# Reading the interface of a STAS domain minibinder

The surface this binder covered was mostly helical, with exposed leucines and valines, a stretch of small residues, and positively charged lysines and arginines around them. It belongs to a STAS domain-containing protein from Cerasicoccus. The binder, an 84-residue miniprotein, met it with its first two helices and the adjoining loops.

Target sequence: MITAENTNGTLILTIEARTLEAANAVAIKQAMQEAIGTPGGAVVVDLRQVELIDSAGVGVLLGINKYNQEKVALRNAGREVMSVLKLLRLQRLLLIEGA

Starting binder: SLKKELDKLFKEFFNVVVEAGKYADDDDEELVSEAQEYLIEVADIYLDVVQSNDPEELEKAIKKIRKYLKKVKKLLEEVIKRNQ

Here is the predicted structure of the unmutated complex.
Amino acid sequence: MITAENTNGTLILTIEARTLEAANAVAIKQAMQEAIGTPGGAVVVDLRQVELIDSAGVGVLLGINKYNQEKVALRNAGREVMSVLKLLRLQRLLLIEGA
Amino acid sequence: SLKKELDKLFKEFFNVVVEAGKYADDDDEELVSEAQEYLIEVADIYLDVVQSNDPEELEKAIKKIRKYLKKVKKLLEEVIKRNQ
Repeated sequence: MITAENTNGTLILTIEARTLEAANAVAIKQAMQEAIGTPGGAVVVDLRQVELIDSAGVGVLLGINKYNQEKVALRNAGREVMSVLKLLRLQRLLLIEGA
Repeated sequence: SLKKELDKLFKEFFNVVVEAGKYADDDDEELVSEAQEYLIEVADIYLDVVQSNDPEELEKAIKKIRKYLKKVKKLLEEVIKRNQ
């Protein structure tokens, strides 16, 4: 579902799914919140495996960013995921690494 | 069903935010920011109840999302008016 690891003081959350969508959104959000624990740290969400995202999936990313209270960085977002984020103008609200 | 209505409503809300983003320009940053804040709140409401089987919980969420939908549609109308 997700893999959590700390690297150089950053919590890296890798989504272990090809899709981030309504069917898995609640479970993934819960797992990420549990891995973060106390908000306020440096968090990266790695989207390398995610090929598709729907409205519920966008909701997960927004919810985790709100939960952490510090901006969460997104890493390795593919073309389809990036297209959705750009349509919603979320690149200012979410930190996109490598941009 | 209430779950189908909830899903349809959230998708409609999401699409209105997408449309507002398409029409907006640099002068519309406050309107876009307001729509994004509504999306954050609506997404929380949706995800809290999307797996619920409680009709009261679902109806309460639908009512809240409908109120946000009216607000975001007004924002879309304003963005379109500014950029026509």

In the starting model, the binder's first helix lay across target S55, V58 and L88. Its second helix ran from target R89 and R92, past L62 and K66, toward V26. A script chose mutations in the binder, and each variant was built on the running best and compared with it. All structures and outcomes here came from computer prediction, and none was checked by experiment.

## The first helix and the loop that follows it

A24E ranked lower than the starting design. Binder A24 sat in the loop after the first helix, where its backbone made a hydrogen bond to target R89. A glutamate might seem a natural partner for an arginine, but E24 only grazed it. Binder Y23 took up a backbone hydrogen bond to R89 and Y46 met target A56, while binder V32 lost contact with R89 and Q36 with target L90. The loop apparently rearranged without gaining a salt bridge in return.

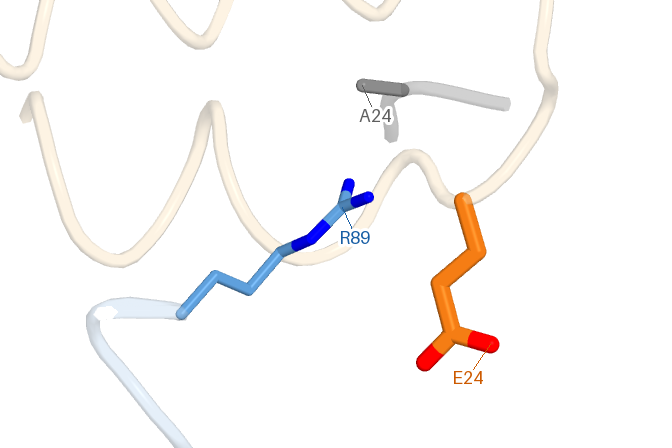
A24E beside target R89, with the old binder laid onto the new pose; in all close-ups the old side chain is gray, the new one orange and target residues blue. These views use one predicted model apiece and draw its polar contacts as dashes; only those that persist from model to model count as bonds in the text.

With E5Q, predicted binding was unchanged. Binder position 5 lay early in the first helix, and neither side chain made lasting contact with the target, so removing the charge probably had little to act on.

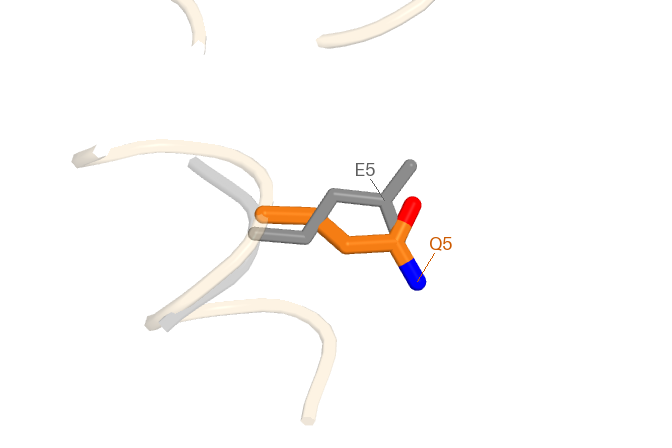
E5Q, with no target residue near enough to be drawn.

The pair A24Y and Q51E also ranked about level with the start. The tyrosine rested against target R89 in place of the backbone hydrogen bond, and E51, in the loop after the second helix, touched target V26 as the glutamine had. Binder L39 reached target L88, but Q36 lost target L90 and E41 lost its salt bridge to target K66. These gains and losses may have cancelled, though neither mutation was tested alone.

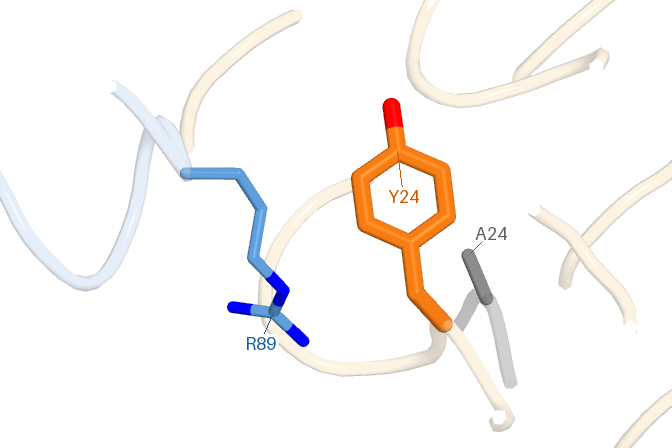
A24Y next to target R89.

F14Y made no appreciable difference to predicted affinity. In the middle of the first helix, the binder's phenylalanine lay against target S55, V58 and L88, and tyrosine covered the same residues. The ring seemed to be the useful part, with the added hydroxyl simply tolerated.

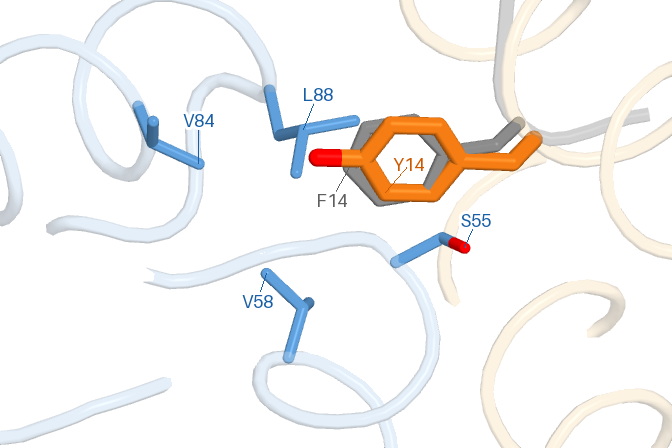
F14Y among target S55, V58, V84 and L88.

Predicted affinity fell with A24W. The tryptophan leaned on target R89, and binder V32 and S33 picked up contacts with target R92. However, the backbone hydrogen bonds from binder positions 21 and 24 to R89 disappeared, along with the contacts of binder V18 with target L88 and Q36 with L90. Bulk alone was an incomplete explanation, since tyrosine had been tolerated alongside Q51E. Tryptophan may have disturbed more of its surroundings. The design kept A24.

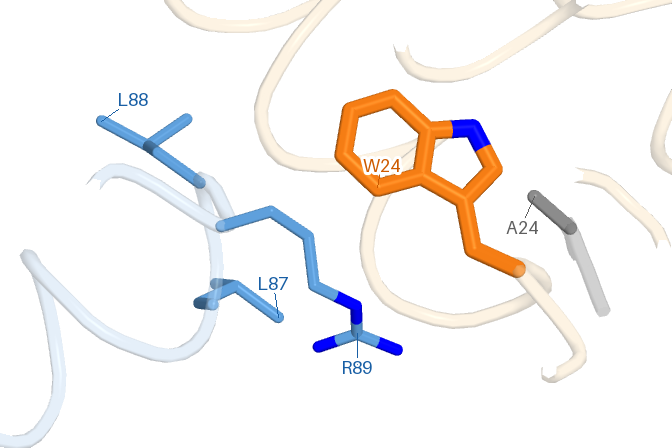
A24W with target L87, L88 and R89.

## The patch from target V26 and S55 to L88

Combining V18L with Y46W left predicted binding about where it was. On the binder's first helix, the longer leucine extended its reach from target L88 to V84 and L87. On the second, tryptophan settled against target A56, which tyrosine had only brushed. Several neighbors gained contacts too, but binder A24 lost its hydrogen bond to target R89, Q36 left L90 and I40 left L62. Covering more nonpolar surface in one place may have been offset by a looser fit elsewhere.

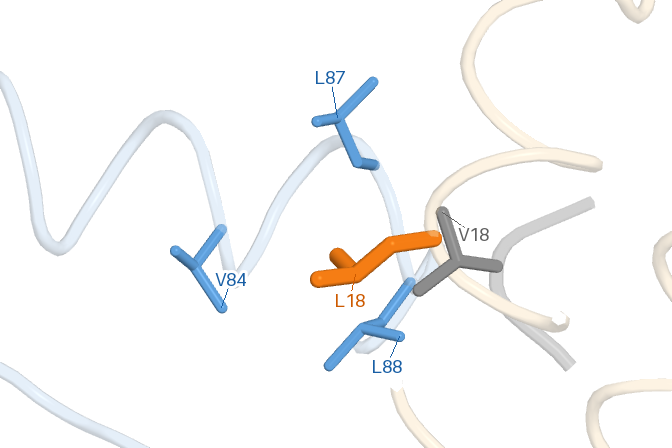
V18L facing target V84, L87 and L88.

F10S was predicted to weaken binding sharply. Binder F10, one turn from F14, had laid its ring against target S55. Serine formed a hydrogen bond to that same residue, and F14 gained some contacts, but the second helix lost its links from L39 to target L62, Q36 to L90 and E41 to K66. A small polar group was probably a poor substitute for a ring that shielded a broad area from water, even with a polar target residue as its partner.

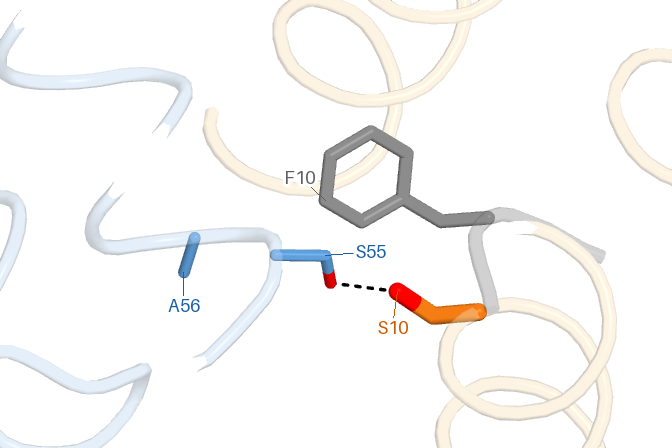
F10S beside target S55 and A56.

V50L produced no real change in rank. In the loop after the binder's second helix, leucine made fuller contact with target V26, which valine had scarcely reached. The pairing was chemically sensible, but a little extra contact at this edge seemed to count for little. The starting design remained the running best.

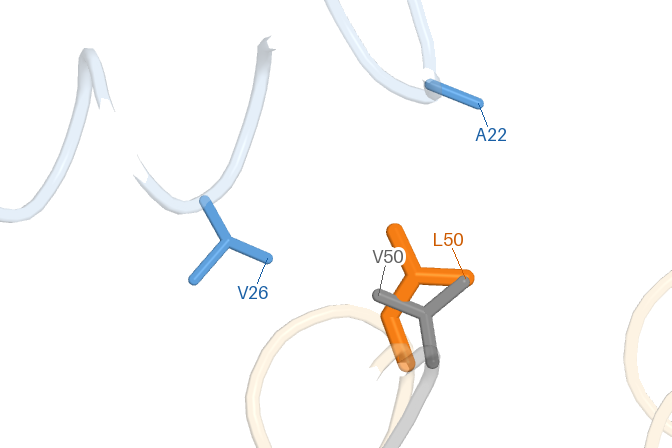
V50L near target A22 and V26.

## The second helix along target L62 and K66

Predicted affinity rose with I40T. The binder's isoleucine had touched target L62; threonine kept that contact and added target K66, while binder A43 came to rest against target G59. Threonine is branched like isoleucine but smaller and partly polar, which may suit a spot between a leucine and a lysine. The new contact with glycine, which has no side chain, suggested that the helix could sit closer. This variant became the running best.

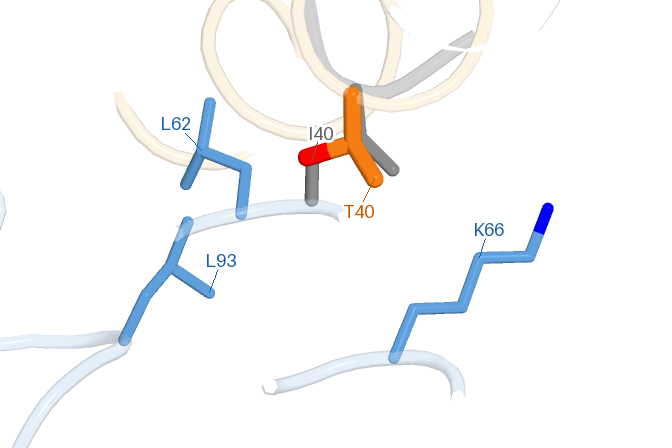
I40T with target L62, K66 and L93.

Together, F14V and Q36M ranked far lower. Valine at binder position 14 hardly reached target S55 and L88 and no longer touched V58. On the second helix, methionine lay against target L88, L90 and L93, but could not make the glutamine's hydrogen bonds to the backbone of L88 and R89. Losing the ring was a plausible cause, by analogy with F10S, but the pair did not separate the two effects.

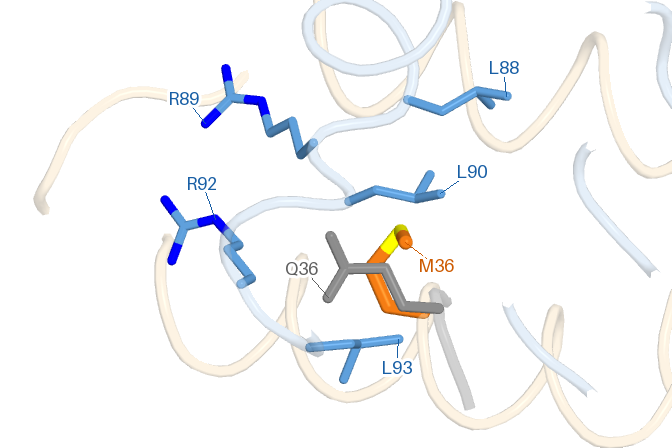
Q36M among target L88, R89, L90, R92 and L93.

D44E left predicted affinity essentially the same. Binder D44, on the second helix, formed salt bridges with target K29 and K66, whereas the longer glutamate kept only the bridge to K66. Retaining a negative charge near these lysines may have been enough. The running best kept its aspartate.

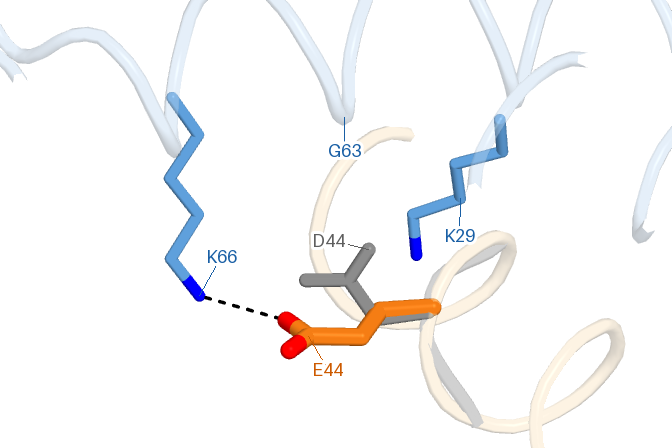
D44E with target K29, G63 and K66.

## Around target R89 and R92

G21M improved predicted binding. At the end of the binder's first helix, glycine had offered only a backbone hydrogen bond to target R89. Methionine preserved it and laid a side chain across target L88 and R89. Binder L39 also gained L88, although V18 lost it and Q36 lost target L90. A flexible, nonpolar side chain can fit against both a leucine and the hydrocarbon stem of an arginine, and it probably filled space that glycine had left open. M21 joined T40 in the running best.

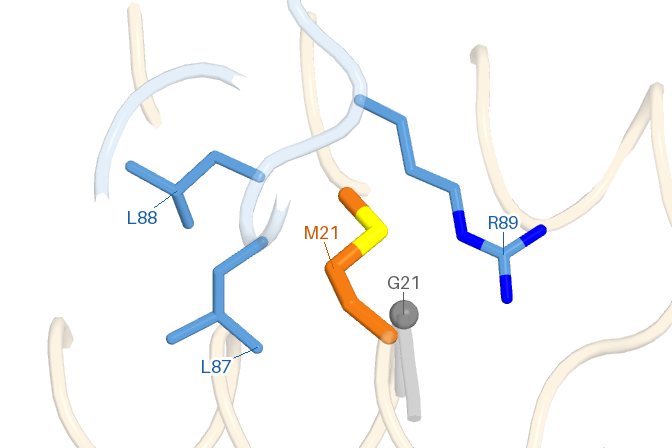
G21M against target L87, L88 and R89.

Predicted affinity decreased when M21Q was combined with E41F. Glutamine kept the methionine's contacts with target L88 and R89, including the backbone hydrogen bond. Phenylalanine, on the second helix, gave up the salt bridge to target K66 and found no stable partner. Binder L39 also left target L88, and neither a new salt bridge from binder D26 to R89 nor added contacts with R92 compensated. A more polar residue against L88, the change at position 41, or both could have been responsible.

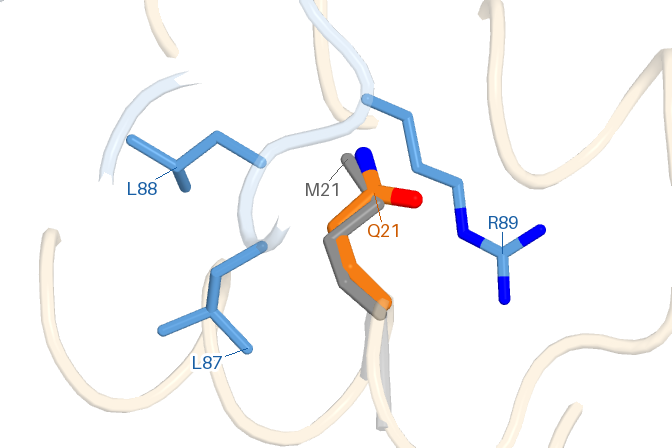
M21Q beside target L87, L88 and R89.

E29D ranked much the same as the running best. Binder E29, near the start of the second helix, had formed a salt bridge with target R92 in the starting design but by now only skimmed it. Aspartate restored the bridge and added a backbone hydrogen bond, and binder V32 also met R92. The contacts did not explain the lack of gain, though salt bridges open to water often contribute little.

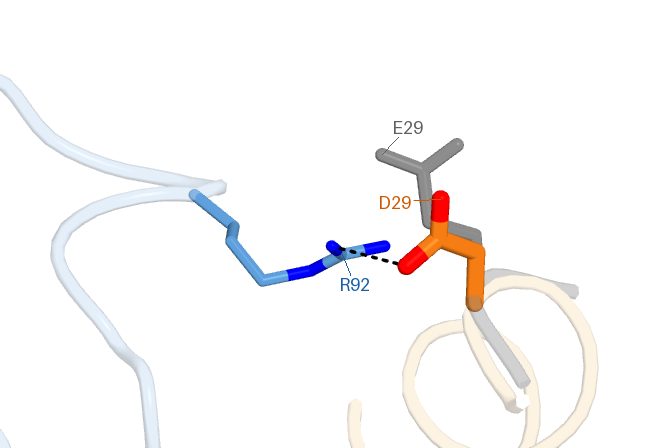
E29D next to target R92.

For E29H with E41Q, predicted binding again held steady. Histidine made a hydrogen bond to target R92, while glutamine lost the salt bridge to target K66 and was left with marginal contact. Unless the effects cancelled, neither binder charge was essential. That also made the lost K66 bridge a doubtful sole explanation for the earlier decline with M21Q and E41F.

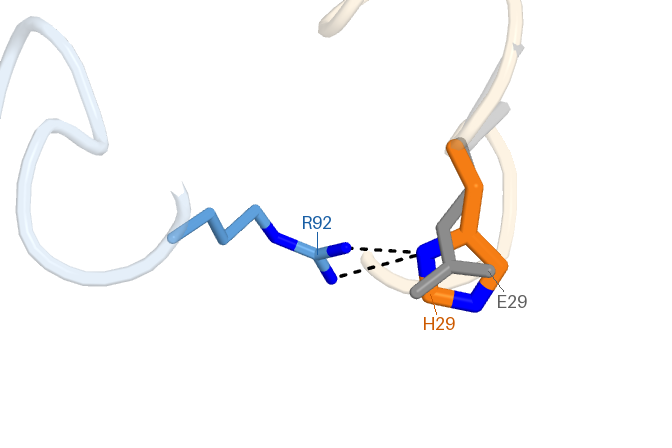
E29H next to target R92.

F14Y paired with Q36L was predicted to strengthen binding. Tyrosine again preserved the ring's contacts with target S55, V58 and L88. Leucine kept the contact that binder Q36 had by then made with target L93, but gave up the hydrogen bonds to the backbone of L88 and R89. Binder E29 settled against target R92, and L39 lost L88. Since F14Y alone had been neutral in the starting design, Q36L was the likelier source of the gain, perhaps because leucine better matched its nonpolar neighbor. It was never tested alone, however. The result also pointed to F14V, or to methionine's particular shape, more than the lost hydrogen bonds as the cause of the drop with F14V and Q36M. Both mutations were carried forward.

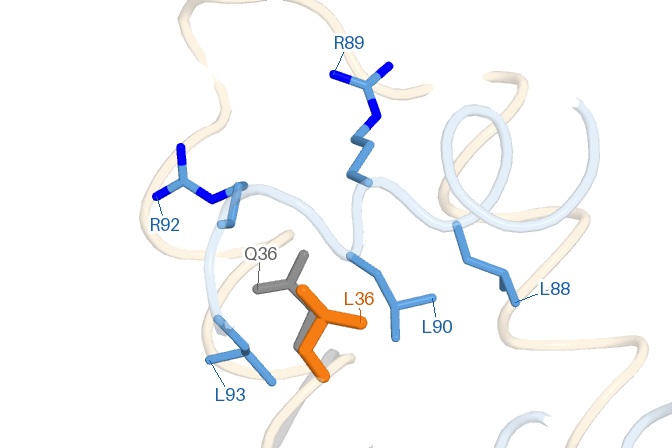
Q36L among target L88, R89, L90, R92 and L93.

## The whole interface

The overall best design carried F14Y, G21M, Q36L and I40T. It ranked far higher than the start, and its interface was predicted with confidence.

Final binder: SLKKELDKLFKEFYNVVVEAMKYADDDDEELVSEALEYLTEVADIYLDVVQSNDPEELEKAIKKIRKYLKKVKKLLEEVIKRNQ

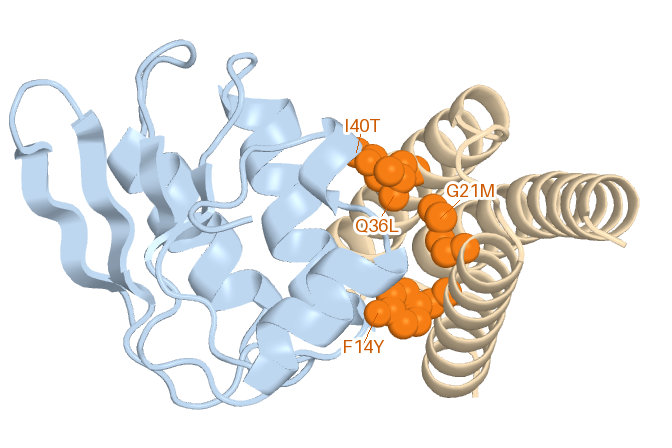
The final complex, with the target pale blue, the binder pale orange and side chains that differ from the start shown as orange spheres.

For this target, the predictions favored aromatic rings on the binder's first helix: phenylalanine at position 10 against target S55 and A56, and phenylalanine or tyrosine at 14 over S55, V58 and L88. They favored methionine at 21, covering target L88 and R89 while keeping its backbone hydrogen bond. On the second helix, they preferred a compact threonine at 40 between target L62 and K66 and, in combination with Y14, leucine at 36 against L93. Binder L39, A43 and L47 completed the modelled contact along target G59, V60 and L62, and either acid served at 44 beside K66.

The predictions argued against shrinking the ring at binder position 10, and probably at 14, and against putting glutamate or tryptophan in the loop at 24. Added polar contacts with target R92 and a longer side chain against V26 brought no clear reward. Overall, they favored a close, largely nonpolar fit from target S55 and L62 across to L88 and L93, with the backbone hydrogen bonds from binder positions 21 and 24 to R89 left intact.